Seminar notes: changing a helical minibinder against a Bacillaceae phage protein

Our target was a phage protein from Bacillaceae, shown here as a sequence that may be only one domain of it. The binder was a minibinder of 93 residues. Nothing here was measured: the structures and the binding outcomes alike were computational predictions.

Target sequence: MIGKIKYEMNENVVFMSEKEREDGIDIMLKPKNEEAVKKLHEVRNFFERDKVYTDVLFYTYEDKQVQVIVRDDSYVVLLAAMFRWQLIKKLEWNE
Starting binder sequence: HLTPEEKKKLKRIAEIRKEANELVEELKEALKNKDLDTAKNALDKIKILIDKLAELAEDEDEIVSEVAYKAYRRYRFVYKVEKEHMEKLKAAQ

In silico complex, binder last:
């Protein structure tokens, strides 16, 4: 079996849930405080610097929940960005 | 290294991608503004370009078909996701 990436959320900062979809992953994030909102905004900006970025899509809801729909081959890039801005506290590669 | 015919087909794929990128930007702006008529128009045009990429992905030349297939997957993904988003907005009105 080819190795998989494993992560631990910074649970004091954000709730995260995942749901599989065809060709991607549907992620729901709920920031717990204003610092988390800012971190999530930085992650969104990182991907949306390119006007036509198509691999990671962000939708913000009224209760500050953010839906992130990511293509499967961009999932690791998304996790790395979340680690960069401390929404994820640990990333591991395992088999 | 590329043949003249390969260069021509790769240029056509690049032109399709440029047009698709402009339409994706238009689509995202339209959905942000809840302009469903503009969004639908952009989605319909993107679908036509996706179909063109699907045809090129069946090319006998492996370089052409692989480049076209990667573009096809990219725009098919955004088409499906943004169409779902448009339908949600439509239902909320």
């Amino acid at each position: 079996m080819i190795g998989k990436i494993k992560y631990e959320m910074n649970e004091n900062v954000v709730f995260m849930s995942e749901k599989e979809r065809e060709d991607g992953i549907d992620i729901m994030l709920k920031p717990k405080n204003e610092e988390a909102v800012k971190k999530l905004h930085e992650v969104r900006n990182f991907f949306e610097r390119d006007k036509v970025y198509t691999d990671v899509l962000f939708y913000t809801y009224e209760d500050k929940q953010v839906q992130v729909i990511v293509r499967d081959d961009s999932y690791v890039v998304l996790l790395a960005a979340m680690f960069r801005w401390q929404l994820i506290k640990k990333l591991e590669w395992n088999e | 290294h590329l043949t003249p015919e390969e260069k021509k087909k790769l240029k056509r794929i690049a032109e399709i991608r440029k047009e698709a990128n402009e339409l994706v930007e238009e689509l995202k702006e339209a959905l942000k503004n809840k302009d469903l008529d503009t969004a639908k128009n952009a989605l319909d045009k993107i679908k036509i370009l996706i179909d063109k990429l699907a045809e090129l992905a069946e090319d006998e030349d492996e370089i052409v078909s692989e480049v076209a297939y990667k573009a096809y997957r990219r725009y098919r993904f955004v088409y499906k996701v943004e169409k779902e988003h448009m339908e949600k907005l439509k239902a909320a009105q």

The site was mostly strand and loop. Target residues Leu57, Tyr59 and Ile69 offered greasy and aromatic surface, while Arg21, Glu22, Asp23, Lys51, Asp55 and Arg71 surrounded it with charge. The binder met this site with helices 1 and 3. On helix 3, binder Phe77 lay against target Asp23, Ile69, Val70 and Arg71, and binder Val81 against Leu57, Tyr59 and Ile69. Binder Arg74 paired with Asp55 and hydrogen-bonded to Thr54. On helix 1, binder Asn21, Glu25 and Lys28 reached the loop from Lys51 to Tyr53. Each variant below was built on the best design so far, which I call the reference.

1. The first variant carried N21V, R76K and F77M, and it was expected to be a weaker binder, so the reference stayed as it was. Asn21 had touched target Val52, Arg76 had formed salt bridges with Glu22 and Asp23, and Phe77 had covered Ile69 and its neighbors. The model of the variant was too uncertain to show what the new side chains did. Methionine is greasy but has no aromatic ring, which may have cost contact at position 77; the three changes were not separated.

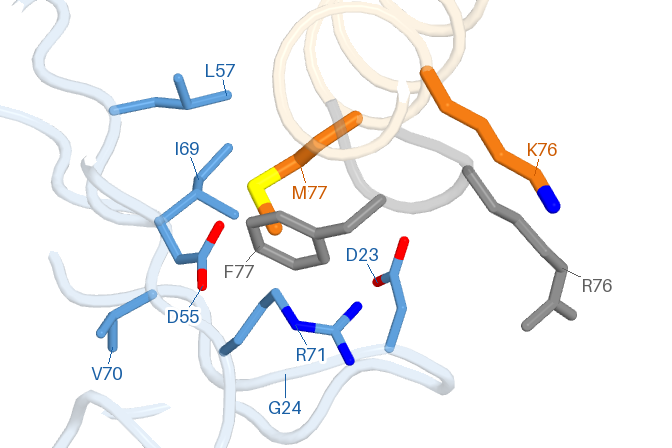
Close-up of F77M and R76K, with the old side chains in gray, the new ones in orange, and target residues including Asp23, Ile69, Val70 and Arg71 in blue. In every panel, a dashed line is a polar contact in that particular model; the discussion ignores those that don't recur across predictions.

2. Next came F77V, V78I and K80R. Predicted affinity was lower, and the reference was kept. In the reference, Val78 touched target Thr54 and Lys80 formed a salt bridge with Glu22. K80R preserved the positive charge and V78I the greasy character, whereas F77V removed a good deal of bulk from the patch around Ile69 and Val70. That lost bulk is a reasonable suspect, but no more, since the new contacts could not be modelled reliably.

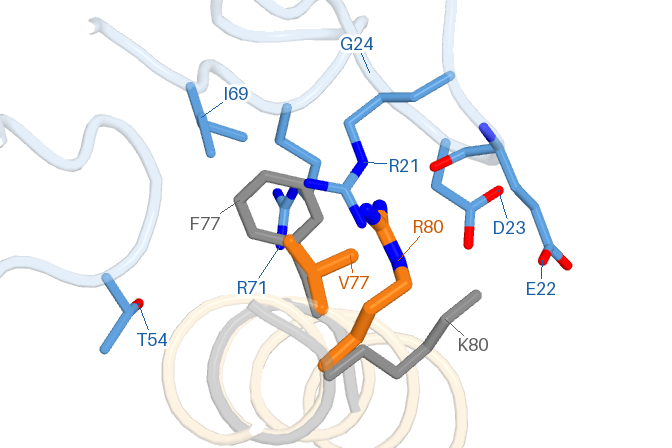
Close-up of F77V and K80R, laid onto the earlier design's pose, with target residues including Glu22, Asp23, Ile69 and Arg71.

3. R73F and E82D, both on helix 3, made up the third variant. It ranked lower than the reference, which therefore did not change. Arg73 had paired with target Asp72, and Glu82 had hydrogen-bonded to Tyr59. Phenylalanine has no charge to offer an aspartate, so the loss of that pairing probably hurt. E82D kept the acid on a shorter side chain, and its share in the result is unknown because the pose was unreliable.

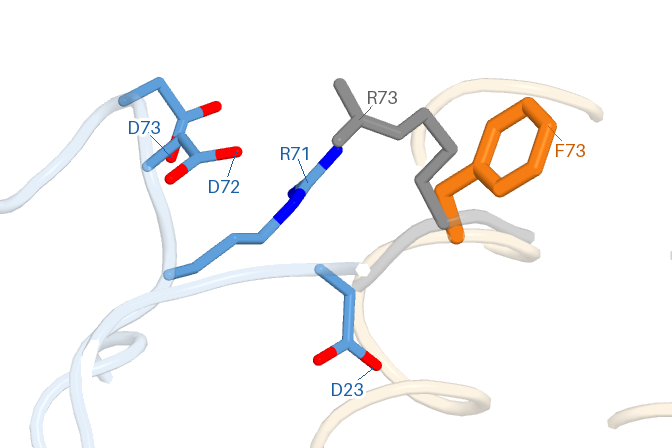
Close-up of R73F, with target residues Asp23, Arg71, Asp72 and Asp73.

4. Then E25K, V78R and V81R were tried together. The variant was predicted to destabilize the complex strongly, and the reference stood. Glu25 had rested on target Lys51, Val78 on Thr54, and Val81 on Leu57, Tyr59 and Ile69. The likeliest problem was a charged arginine at position 81, facing a largely greasy patch. E25K also put a positive charge near Lys51, and no dependable pose was available to divide the blame.

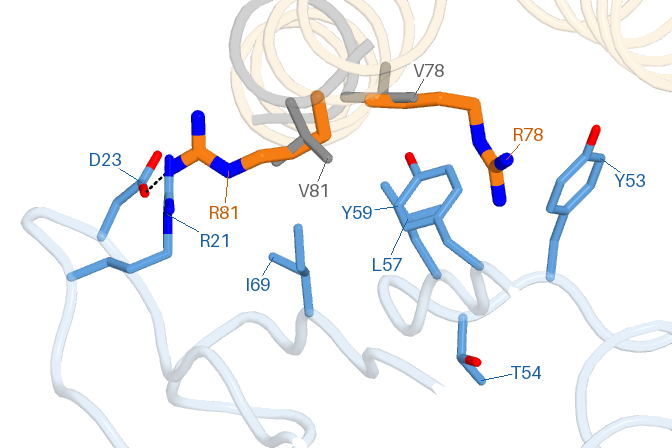
Close-up of V81R and V78R, with target residues including Thr54, Leu57, Tyr59 and Ile69.

5. This variant combined F77G, E82A and E84P. It was expected to be a far weaker binder, and the reference was retained. The changes removed the Phe77 side chain from its patch, the Glu82 hydrogen bond to target Tyr59, and the Glu84 salt bridge with Arg21. Glycine and proline are also both poor helix formers, so helix 3 itself may have suffered. The predicted structure was too unsure to confirm that.

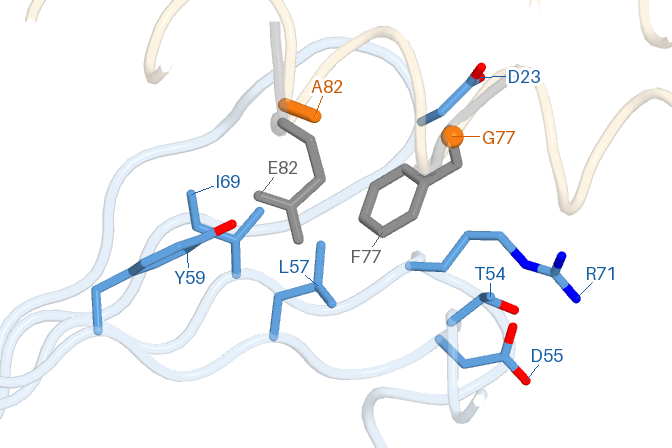
Close-up of F77G and E82A, laid onto the earlier design's pose, with target residues including Asp23, Leu57, Tyr59 and Ile69.

6. K70A, E82Q and H85Q followed, and the variant was predicted to stabilize the complex. All three changes were carried forward into a new reference. Position 70 touched no target residue before or after. Gln82 kept the hydrogen bond to target Tyr59 without the negative charge of glutamate, and Gln85 still lay against Tyr59, as His85 had. Val78 now reached Asp55 as well. Neutral, polar glutamines evidently suited this spot, but contacts so little altered do not fully explain the gain.

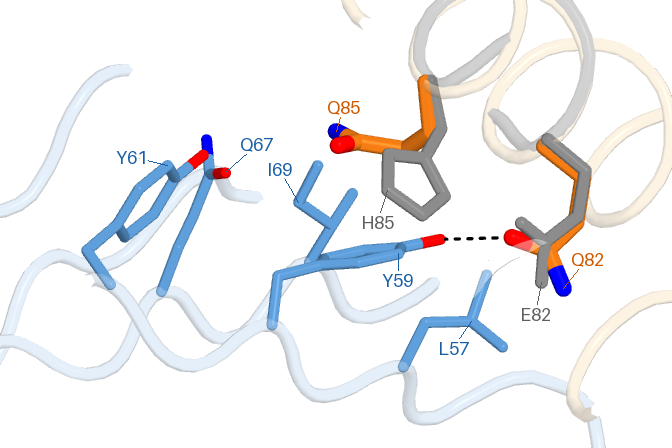
Close-up of H85Q and E82Q, with target residues including Leu57, Tyr59, Tyr61 and Gln67.

7. With that reference, E25S and A42L were introduced. Predicted affinity was higher, and the variant became the reference. Ser25 still touched target Lys51, while position 42, on helix 2, met no target residue with either side chain. Elsewhere, Arg73 gained a salt bridge with Asp23, as Lys80 gave up its own and moved close to Arg21, a like charge. These shifts pull in opposite directions, so the contacts don't say which change helped.

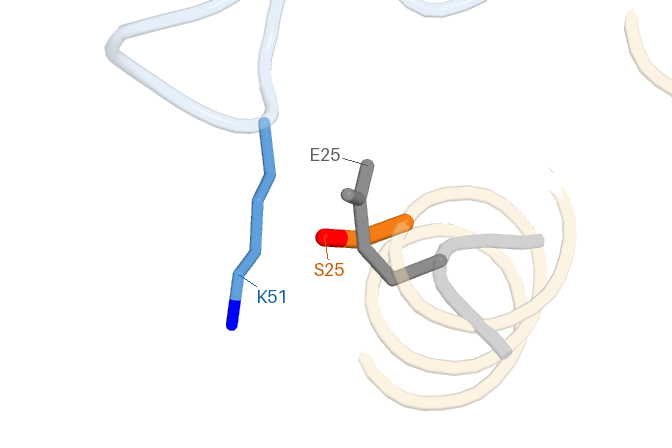
Close-up of E25S, with target residue Lys51.

8. R73Q, R74H and V78R came next. The variant ranked much lower, and the reference was unchanged. Gln73 lost the salt bridge with target Asp23 and made only slight contact with Arg71. His74 found a hydrogen bond to Asp55, and Arg78 formed a salt bridge with the same residue, yet these additions did not compensate. Exchanging two arginines for side chains with less positive charge probably weakened the hold on the acidic parts of the site. The hydrogen bond from Gln82 to Tyr59 also disappeared.

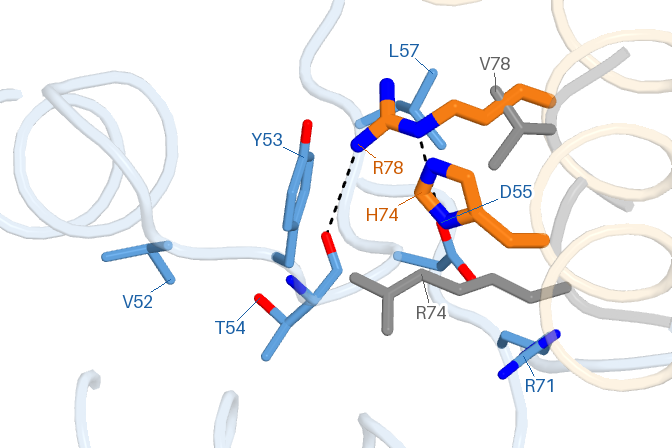
Close-up of R74H and V78R, with target residues including Tyr53, Thr54, Asp55 and Arg71.

9. The ninth variant held N21D, V81F and Q85E. It was predicted to destabilize the complex by a wide margin, leaving the reference in place. Asn21 had touched target Lys51 and Thr54, Val81 had sat on Leu57, Tyr59 and Ile69, and Gln85 had lain against Tyr59. Phenylalanine is greasy like valine but much larger, and it may have been too big for position 81. The pose was unreliable, so this remains a guess.

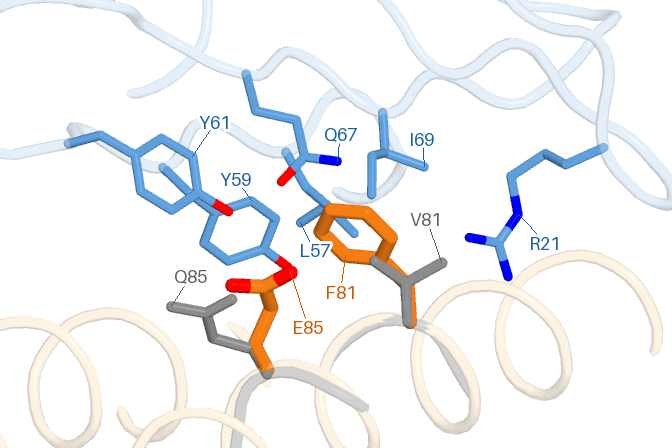
Close-up of V81F and Q85E, laid onto the earlier design's pose, with target residues including Leu57, Tyr59, Tyr61 and Ile69.

10. K28S, R73Y and Q85V were combined here. A much weaker binder was expected, and the reference held. Lys28 had made light contact with target residues from Tyr53 to Leu57; Ser28 made no steady contact at all. Tyr73 lost the Arg73 salt bridge with Asp23, though Lys80 regained one there. Val85 still touched Tyr59, but the nearby hydrogen bond from Gln82 was gone. The loss of two positively charged side chains is a plausible cause.

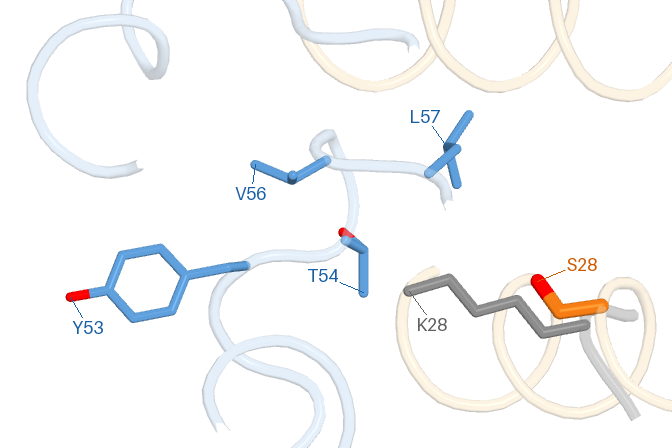
Close-up of K28S, with target residues Tyr53, Thr54, Val56 and Leu57.

11. E66N and R73K formed a smaller variant. Its predicted affinity was lower, and the reference was kept. Position 66 touched no target residue before or after, which points toward R73K without proving it. Lys73 kept the positive charge but lost the salt bridge with target Asp23, leaving a faint contact with Arg71. Charge alone was apparently not enough at this position.

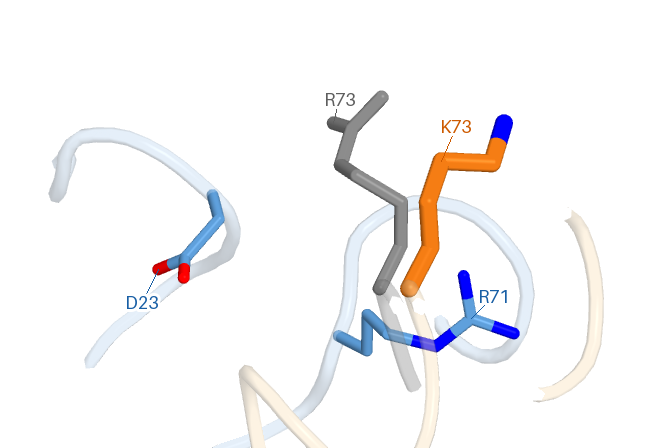
Close-up of R73K, with target residues Asp23 and Arg71.

12. V78D, V81P and Q82E were all placed on helix 3. The complex was predicted to be much less stable, and the reference remained. Val78 had touched target Thr54 and Asp55, Val81 the greasy patch, and Gln82 had touched Leu57 and hydrogen-bonded to Tyr59. Proline tends to break a helix, and V78D set an acid beside Asp55. Either could be responsible, and the uncertain model did not distinguish them.

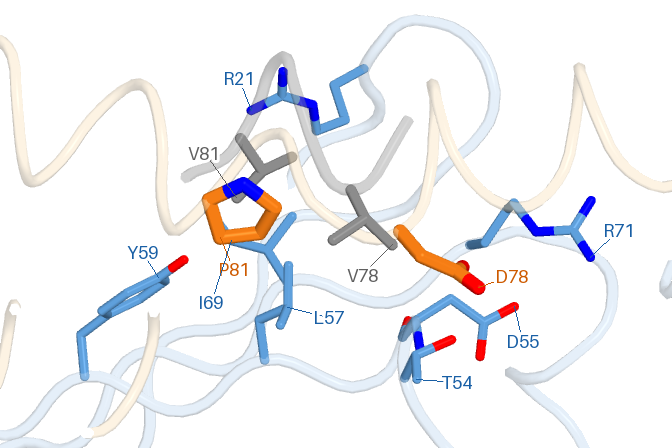
Close-up of V81P and V78D, laid onto the earlier design's pose, with target residues including Asp55, Leu57, Tyr59 and Ile69.

13. E22K and F77V were paired in this variant, which ranked far below the reference and was not carried forward. Glu22 had rested on target Lys51, so E22K brought one positive charge toward another. Phe77 by now covered Asp23, Gly24, Asp55, Ile69, Val70 and Arg71, and valine is too small to cover as much. The two effects could not be separated, and the new pose was not dependable.

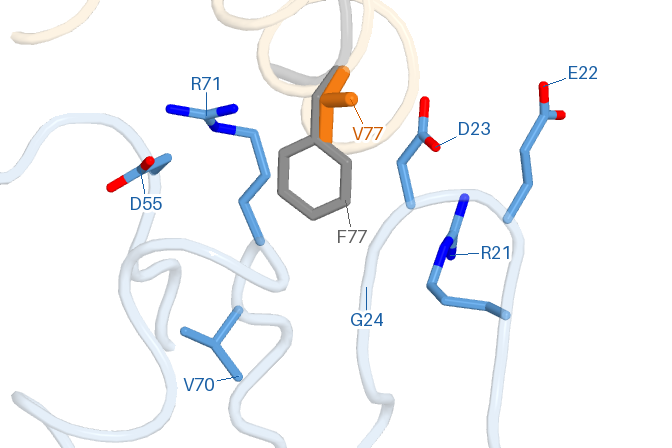
Close-up of F77V, laid onto the earlier design's pose, with target residues including Asp23, Gly24, Val70 and Arg71.

14. E22D and F77Y were examined together. The variant was expected to be a far weaker binder, so the reference stayed. Asp22 formed a salt bridge with target Lys51, and Lys88 gained a hydrogen bond to Tyr61. Tyr77 hydrogen-bonded to the backbone of Val70 but no longer touched Asp55 or Ile69. The polar hydroxyl of tyrosine may have suited this greasy pocket poorly, even with the ring retained.

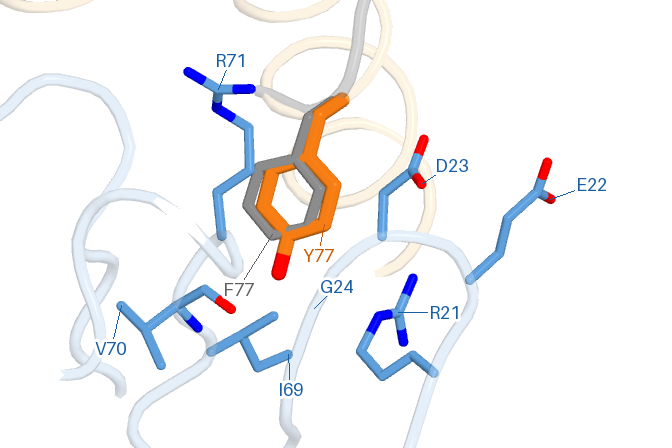
Close-up of F77Y, with target residues including Asp23, Ile69, Val70 and Arg71.

15. E15D, E22D and Q82A were changed together. Predicted affinity was higher, and all three changes passed into the new reference. Position 15 met no target residue. Asp22 kept its contact with target Lys51 and added a salt bridge, a sensible match of opposite charges. Ala82 gave up the hydrogen bond to Tyr59, and Val81 lost touch with that residue. In return, Lys28 hydrogen-bonded to the backbone of Thr54 and Val56, and Gln85 to the backbone of Phe58. Which change did most is not known.

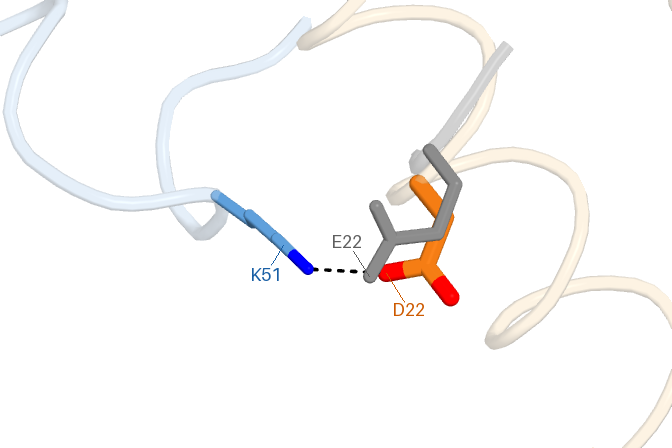
Close-up of E22D, with target residue Lys51.

16. Y75W, K88R and L89Y were then tested toward the end of helix 3. The variant ranked lower, and the reference was kept. Trp75 touched target Thr54 more firmly, and Tyr89 stayed on Tyr59, as Leu89 had. Arg88 held its hydrogen bond to Gln67 but lost the one to Tyr61. On helix 1, Asn21 gained hydrogen bonds to Thr54 and the Lys51 backbone, while Lys28 lost one to the Thr54 backbone. With gains and losses so mixed, the contacts give no clear reason.

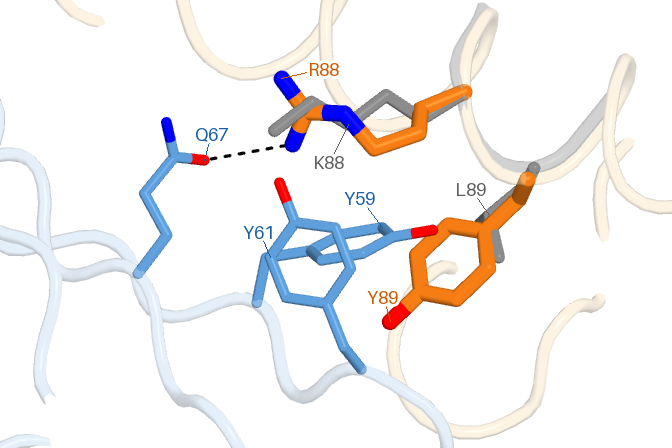
Close-up of K88R and L89Y, with target residues Tyr59, Tyr61 and Gln67.

17. N21E, R74W and F77Y were brought in together. The complex was predicted to be strongly destabilized, and the reference did not move. Asn21 had touched target Thr54, Arg74 had hydrogen-bonded to Thr54 and paired with Asp55, and Phe77 had covered its usual patch. Tryptophan cannot replace the positive charge opposite Asp55, which probably mattered. The pose was too uncertain to show the new contacts.

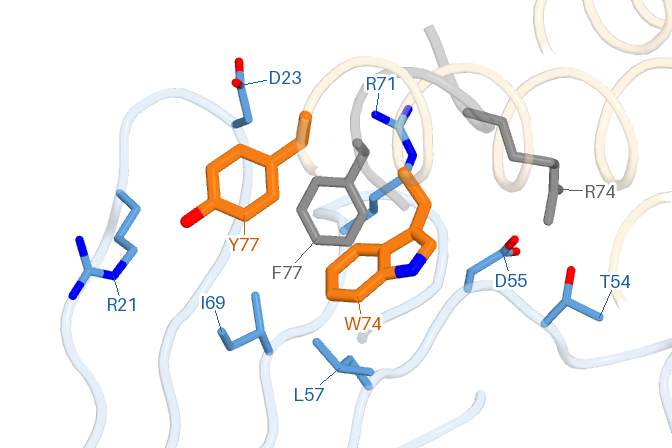
Close-up of F77Y and R74W, with target residues including Asp23, Thr54, Asp55 and Ile69.

The best design overall was therefore the variant with E15D, E22D and Q82A, built on the earlier gains. Compared with the starting binder it carried E15D, E22D, E25S, A42L, K70A, E82A and H85Q, and it was predicted to bind far more strongly.

Final binder sequence: HLTPEEKKKLKRIADIRKEANDLVSELKEALKNKDLDTAKNLLDKIKILIDKLAELAEDEDEIVSEVAYAAYRRYRFVYKVAKEQMEKLKAAQ

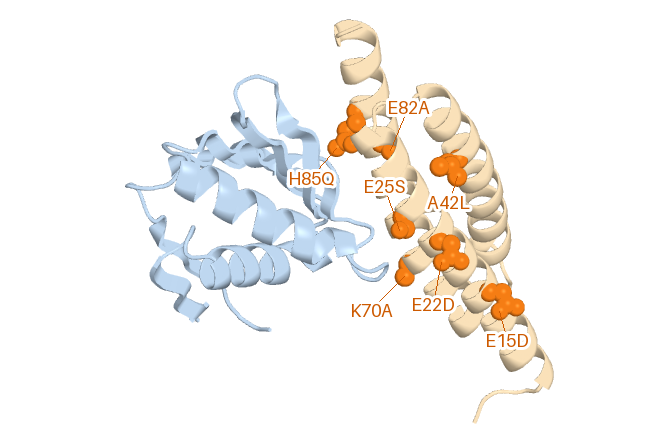
The whole final complex, with the target in pale blue, the binder in pale orange, and the side chains that differ from the start as orange spheres.

What did the predictions favor for this target? At the center, they favored binder Phe77 against Asp23, Gly24, Ile69, Val70 and Arg71. Methionine, valine, glycine and tyrosine all appeared there in variants that ranked lower, though always with other changes. Val81 belonged on Leu57 and Ile69; arginine, phenylalanine and proline each featured in large losses. Val78, beside Thr54 and Asp55, also seemed best left as a modest greasy residue.

Around that core, the predictions favored charges that answer the target's own. Arg74 faced Asp55, Glu84 faced Arg21, and an acid at position 22 faced Lys51. Lys28 should stay long enough to reach the backbone of the loop from Tyr53 to Val56. Arg73 is worth keeping too, as every replacement came with a lower rank, although its partner shifted and the final interface shows no steady contact for it.

Position 85 suited glutamine against Tyr59 and the Phe58 backbone. Position 82 was more forgiving: glutamine and alanine both appeared in improved designs, but alanine also appeared in a poor one. The things to avoid are charge or excess bulk at position 81, a positive charge near Lys51, and proline or glycine within helix 3. Most changes were tested in groups, so these are leanings of the predictions, best checked one change at a time.